Engineer: The target is an HMA domain-containing protein from rosids, possibly just one domain of it, and the binder is a nanobody.

Target sequence: MKQKIVIKVQMNCQKCRTKALKVVASANGVNFLGLEGDDKDKVVVIGDGMDAVKLINCLRKKVGHSDIISLGEVEAK

Starting nanobody: QVQLQESGGGSVQAGGSLRLSCVASGSTSSILQLDWYRQAPGKQRELVAGIDSFGVTIYGDFVKGRFTISRDNAKNTVYLQMDSLKPEDTAVYYCAAWSGSYGYRIYQYWGHGTQVTVSS

In silico complex, binder last:
Amino acid sequence: MKQKIVIKVQMNCQKCRTKALKVVASANGVNFLGLEGDDKDKVVVIGDGMDAVKLINCLRKKVGHSDIISLGEVEAK
Amino acid sequence: QVQLQESGGGSVQAGGSLRLSCVASGSTSSILQLDWYRQAPGKQRELVAGIDSFGVTIYGDFVKGRFTISRDNAKNTVYLQMDSLKPEDTAVYYCAAWSGSYGYRIYQYWGHGTQVTVSS
């Protein structure tokens, strides 16, 4: 059973966006990552067994102000 | 939609190397991320590596720097360079694609798989 997490991250530059993706890529359980939104300020993460609290704390420390917008479950096809 | 065809599997001795390739066709402009998964008999399918449209890579914990994923966007091809192979790496390796829209629906498509056998 996979989780989908959408996190709004305050990031104003390409380096910040790349860093956010790298932070997510290093977390346990991540299967999918990407950026969404008009300003590319929402990180979309899909995975299994992820620790959403640890992930957002890591983004807050390394990238910038971050809030979880959405948590849900995703069925594999 | 998206079709995936793997190649490059085979048999190799422990410590050896193999390079897998996967060609994507169909609705390739909607591909958000390309992956390699593996499944050994009686075990669950597990992520080996993934690479998104920004070039950011994900690796399974067991990889420990031994495998490298890369892609050639012009050829719609993803590669898996596997070095320092161990018998535990024996499995069917599947190419997979995440396709769709981040703000709507995201689907996962699978290739047919290619066998990798590592003998001690």

Where is the site?

Analyst: It centres on the target's strand residues N31 to E36, with V44 and I46 nearby and a helix carrying L21, K22 and A25. Numbering is sequential along each chain, not an antibody scheme. All structures and binding outcomes here are computed, not measured.

Engineer: What does I58->F in CDR2 do to binding strength?

Analyst: Predicted strength decreases. I58 rests against the target's L33, and the mutant has no reliable docked position. The ring may be too bulky there.

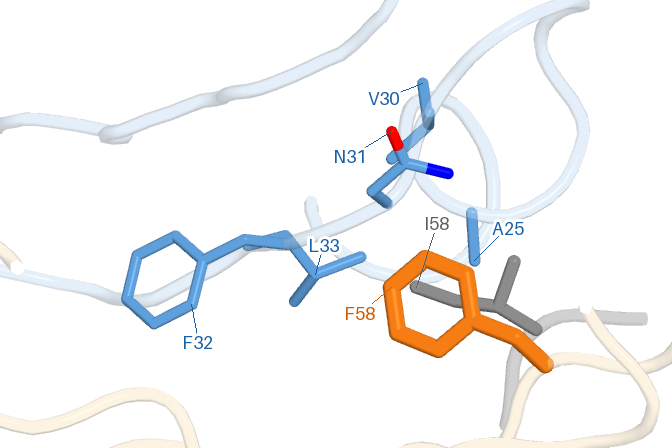
I58->F near target A25 and L33, with the old side chain gray, the new one orange and target residues blue. Only one of the repeated predictions is pictured each time, with dashes for its possible hydrogen bonds; the description keeps to bonds found in a majority of the models.

Engineer: Would F54->Y, also in CDR2, lose grip on the target?

Analyst: No, its predicted grip tightens. The ring keeps its contacts with target L21 and L35, while the added hydroxyl plausibly helps through a new hydrogen bond to the L35 backbone. This becomes the best design so far.

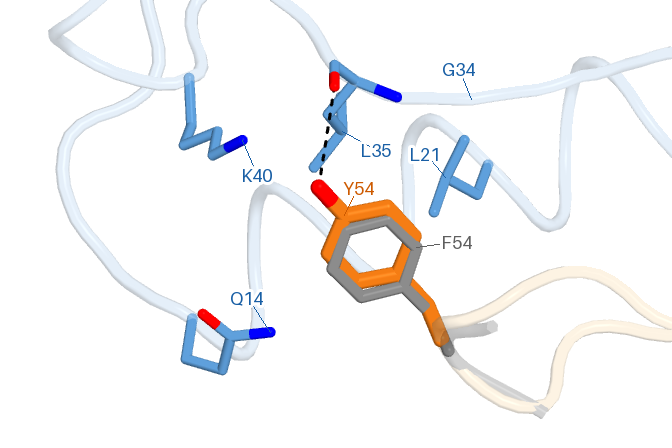
F54->Y near target L21 and L35.

Engineer: Any benefit from Y54->H/T57->V/I106->V?

Analyst: None, it's a large predicted liability. No dependable pose emerges. Shrinking Y54 and CDR3's I106 could cost contact with the target's L21, L35 and F32, but the effects can't be separated.

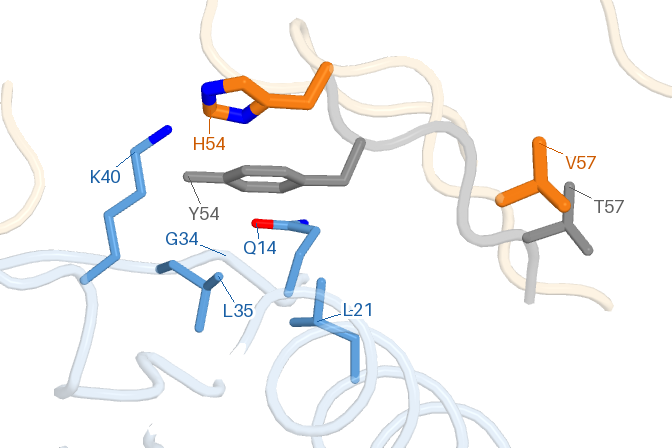
Y54->H and T57->V, with target L21 and L35.

Engineer: How would binding shift with D52->N/G100->S/Y104->D?

Analyst: It would probably strengthen greatly, and all three substitutions carry forward. In CDR2, D52 merely touches target L33, whereas N52 hydrogen-bonds to its backbone. An amide can donate a hydrogen bond, which a carboxylate cannot. That is a plausible cause, though not isolated. CDR3 positions 100 and 104 make no lasting contact before or after.

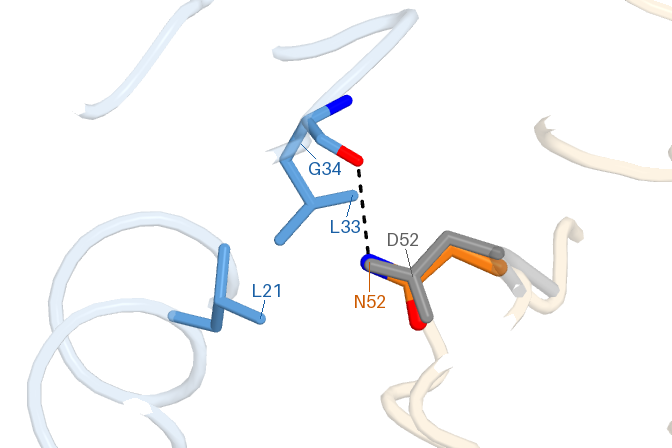
D52->N near target L33.

Engineer: Does I58->V make a weaker binder?

Analyst: Not weaker, just about equivalent in the prediction. I58 now sits against target A25, V30, N31 and L33. Valine only grazes that patch, while the binder's I106 picks up target I46, perhaps compensating. Isoleucine stays.

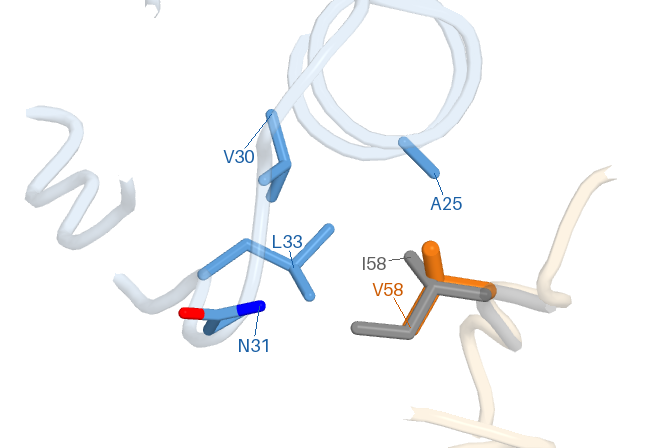
I58->V near target A25, V30 and L33.

Engineer: Is the interaction likely to be reinforced by I58->F/S100->G/D104->Y?

Analyst: No, it's likely undermined badly. F58 reaches the same target residues as isoleucine, and the two reverted positions stay out of steady contact, so the contacts don't explain the loss. Phenylalanine fares poorly alone too, but the reversions may contribute.

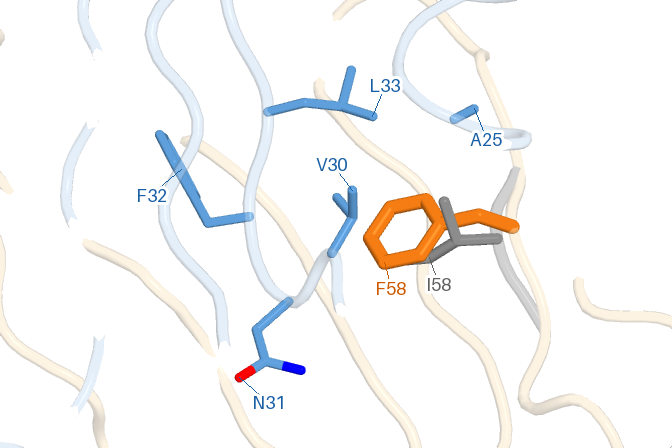
I58->F near target A25, V30, N31 and L33.

Engineer: What is the impact of L32->N in CDR1?

Analyst: Predicted binding strength decreases, despite new contacts from CDR3. Both side chains touch the target's F32, but a polar amide is presumably a poorer partner for that ring than leucine.

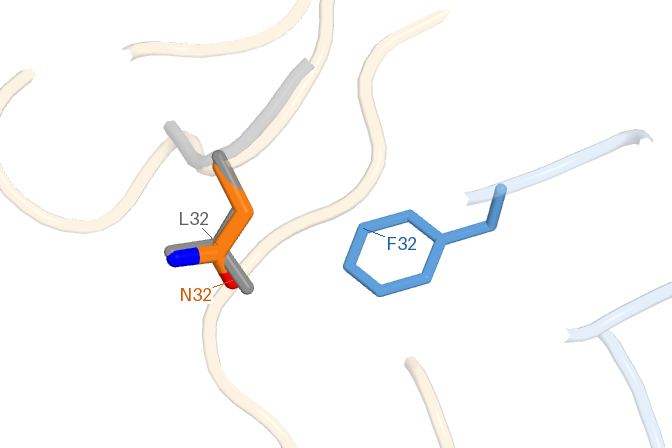
L32->N beside target F32.

Engineer: Would L34->M/D35->N/Y102->E/I106->H loosen the grip?

Analyst: No, the modelled grip tightens, making this the best design so far. In CDR1, D35 only brushes target N31, while N35 hydrogen-bonds to its backbone. H106 keeps isoleucine's contact with target F32, adds I46 and hydrogen-bonds to E36, so its polar ring seems to suit this mixed surface. The binder's D104 also gains a backbone hydrogen bond to target K4, though it lies near the like-charged E36. Positions 34 and 102 have no steady contact, and no single substitution can claim the gain.

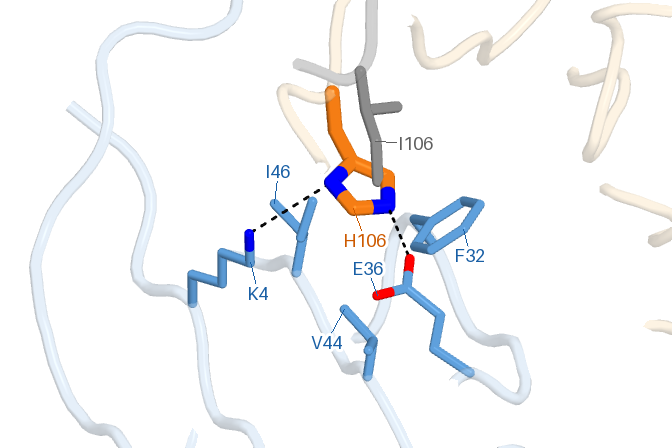
I106->H near target F32, E36 and I46.

Engineer: Is there any benefit in N35->D/Y54->W/T57->R/H106->R?

Analyst: None, the predicted penalty is large. D35 gives up the bond to the target's N31 backbone. R106 forms a salt bridge with target E36, but loses I46 and brings positive charge close to K4. W54 keeps the leucine contacts and R57 hardly reaches the target. Even a new salt bridge doesn't rescue this set.

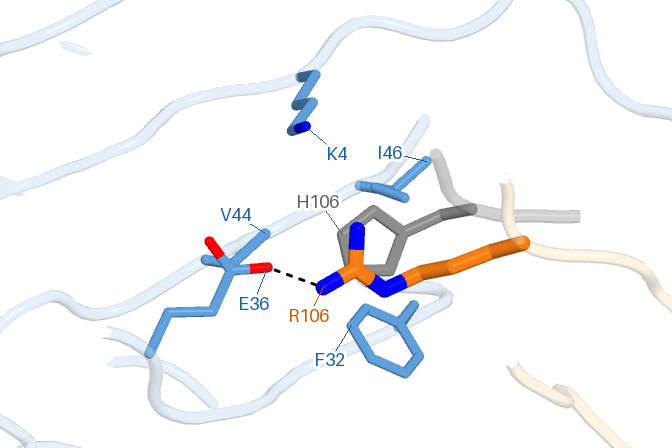
H106->R near target K4, F32 and E36.

Engineer: Which way would Q33->R/Y54->F/E102->Y/H106->I move binding?

Analyst: It would likely weaken sharply, with no trustworthy pose. Three substitutions restore starting residues. The fourth replaces CDR1's Q33, which hydrogen-bonds to the backbone of target N31 and L33, a fit that arginine may be too long to copy.

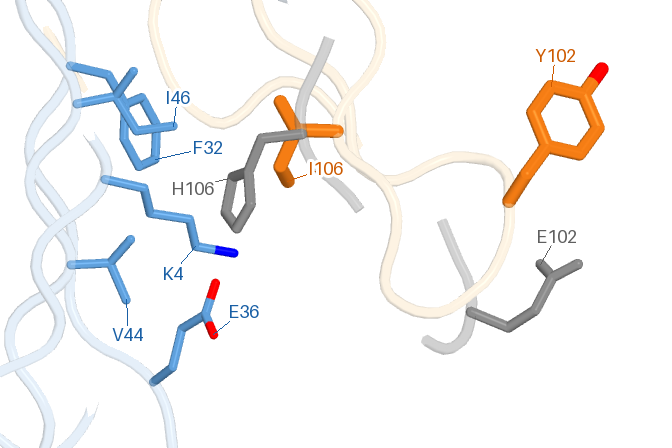
H106->I and E102->Y laid onto the earlier design's pose, with target F32, E36 and I46.

Engineer: Might Q33->G/Y54->N/I58->R give a weaker binder?

Analyst: Yes, a far weaker one in the prediction, and its placement is uncertain. It removes the Q33 amide and the ring against target L21 and L35, and introduces charge where I58 meets target A25. Any of these could hurt.

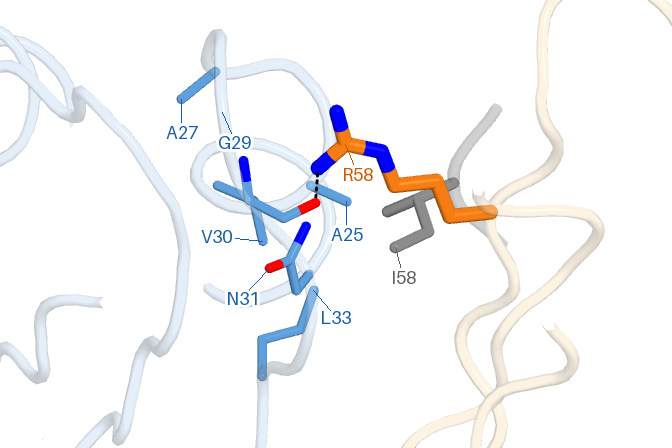
I58->R near target A25 and N31.

Engineer: Is Q33->G alone likely to reinforce the interaction?

Analyst: No, it's likely undermined severely. Glycine loses both hydrogen bonds to the target backbone and scarcely reaches target F32. The binder's H106 loses that ring too. As a lone substitution, this is good evidence that Q33 anchors the modelled interface.

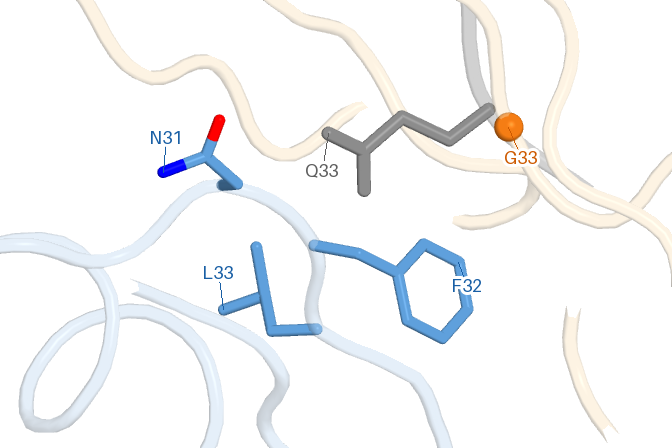
Q33->G near target N31, F32 and L33.

Engineer: How does N35->H/I58->M/W98->F affect binding strength?

Analyst: Predicted strength falls steeply, and no convincing complex forms. N35 and CDR3's W98 both hydrogen-bond to the target's N31 backbone, and W98 also covers target F32 and I46. Phenylalanine lacks the indole's donor, which may be part of the cost.

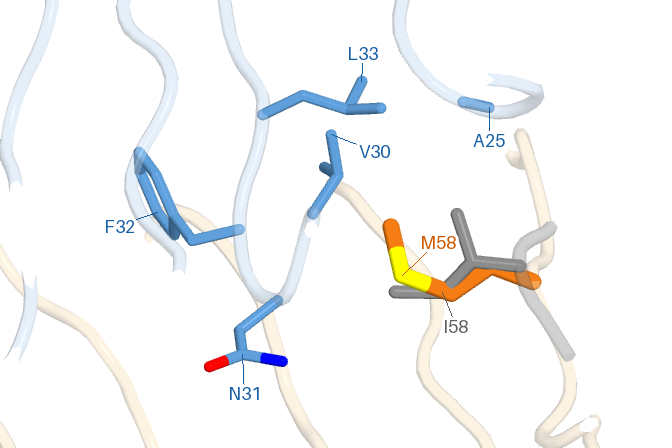
I58->M near target A25 and N31.

Engineer: Would the N52->I/Y54->L/I58->T mutant lose grip?

Analyst: Yes, its predicted grip loosens greatly. I52 trades the backbone hydrogen bond for nonpolar contact with target L21 and L33. L54 no longer reaches target L35, and T58 loses N31. The added greasy contact apparently can't cover those losses.

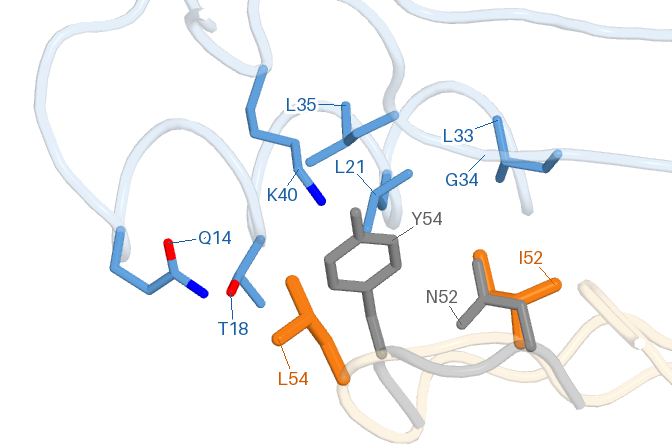
Y54->L and N52->I near target L21, L33 and L35.

Engineer: Does N52->R/I58->M/W98->Y/D104->E bring any benefit?

Analyst: No, it's a major predicted liability, without a credible pose to inspect. Arginine and tyrosine may be unable to reproduce the bonds that N52 and W98 make to the target backbone, and E104 keeps a negative charge that could repel target E36.

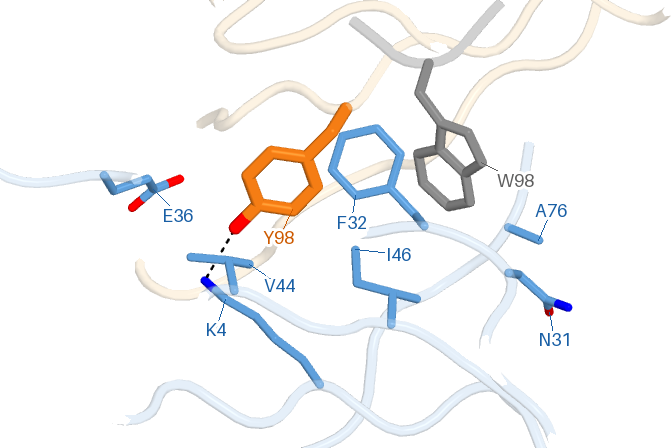
W98->Y near target N31, F32 and I46.

Engineer: How would binding respond to Y54->W/V56->W/W98->M?

Analyst: It would likely weaken a great deal, with no settled pose. CDR2's V56 lies against target L21 and K22, so two tryptophans might crowd that helix. Methionine also removes W98's ring and hydrogen bond.

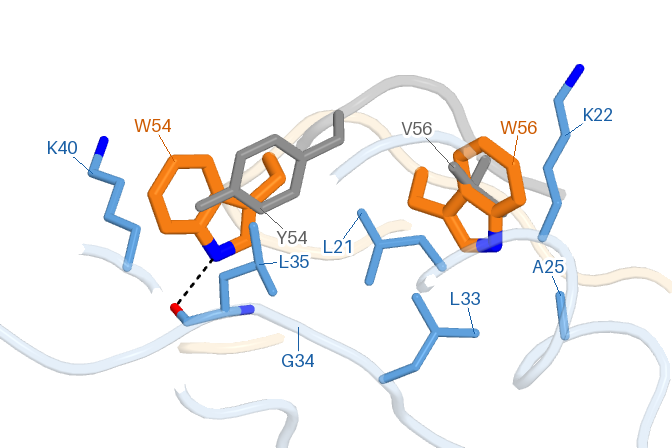
V56->W and Y54->W near target L21, K22 and L35.

Engineer: Could L32->M/H106->Y/Q108->D weaken the binder?

Analyst: Yes, it's predicted to be weaker. M32 still meets target F32, and position 108 remains peripheral. Y106 leaves target F32, I46 and E36 for the tail, V74 to K77, while the binder's D104 loses its bond to K4. The tail seems a poor exchange.

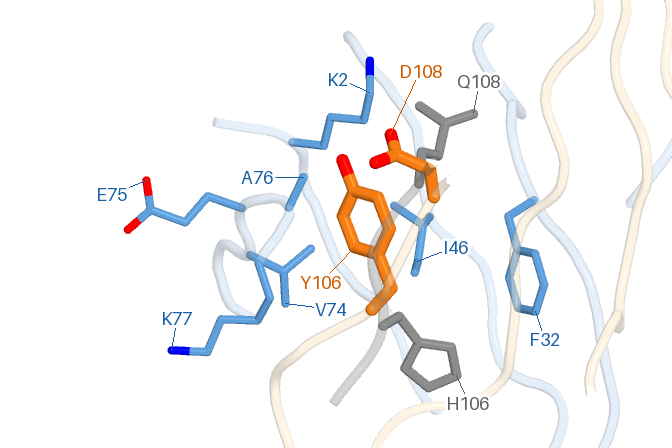
H106->Y and Q108->D, with target F32, I46 and V74 to K77.

Engineer: Would N35->L/I58->V/D104->G/Q108->T reinforce the interaction?

Analyst: No, it's likely undermined heavily. L35 on the binder swaps its bond to the N31 backbone for contact with target F32, and G104 lets go of target K4. The pose shifts, and the binder's L32 and H106 both come off F32. Valine at 58 is tolerated alone in an earlier design, so the other substitutions are likelier causes.

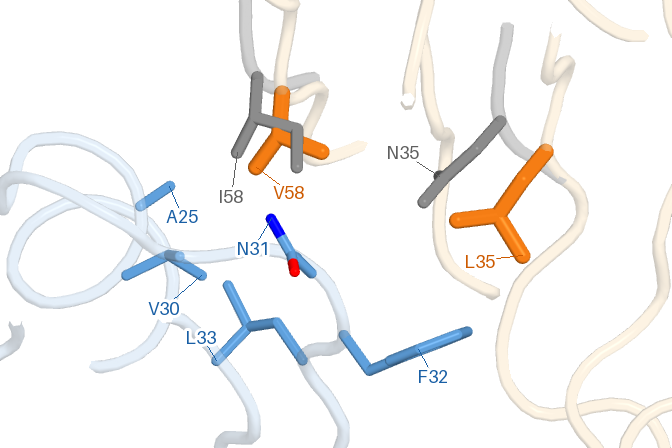
I58->V and N35->L near target A25, N31 and F32.

Engineer: Which design is best overall?

Analyst: The one carrying L34->M/D35->N/D52->N/F54->Y/G100->S/Y102->E/Y104->D/I106->H. It is predicted to bind far better than the start, with a confidently modelled interface.

Final sequence: QVQLQESGGGSVQAGGSLRLSCVASGSTSSILQMNWYRQAPGKQRELVAGINSYGVTIYGDFVKGRFTISRDNAKNTVYLQMDSLKPEDTAVYYCAAWSSSEGDRHYQYWGHGTQVTVSS

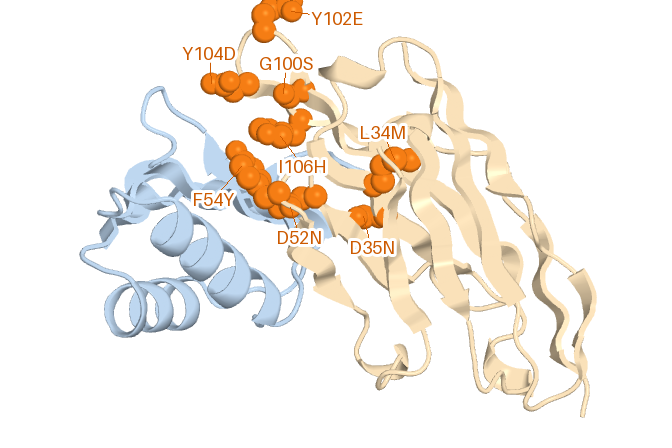
The whole final complex, with the target pale blue, the binder pale orange and side chains that differ from the start as orange spheres.

Engineer: So what does this target want from a binder?

Analyst: The predictions favor hydrogen bonds to the exposed backbone of target N31 and L33, supplied by the amides of Q33, N35 and N52 and the indole of W98. Around target F32 and I46, they favor nonpolar or ring side chains: L32, W98 and H106, whose polar edge also reaches E36. The framework adds Y37 at target N31 and W110 at target K77.

On the helix side, they favor tyrosine at 54 against target L21 and L35, with compact branched side chains at 56 and 58. They disfavor glycine at 33, asparagine at 32 and phenylalanine at 58. Mutants that replace the backbone-binding amides with greasy or charged residues, or give up W98, also fare poorly, though that evidence comes from combined substitutions.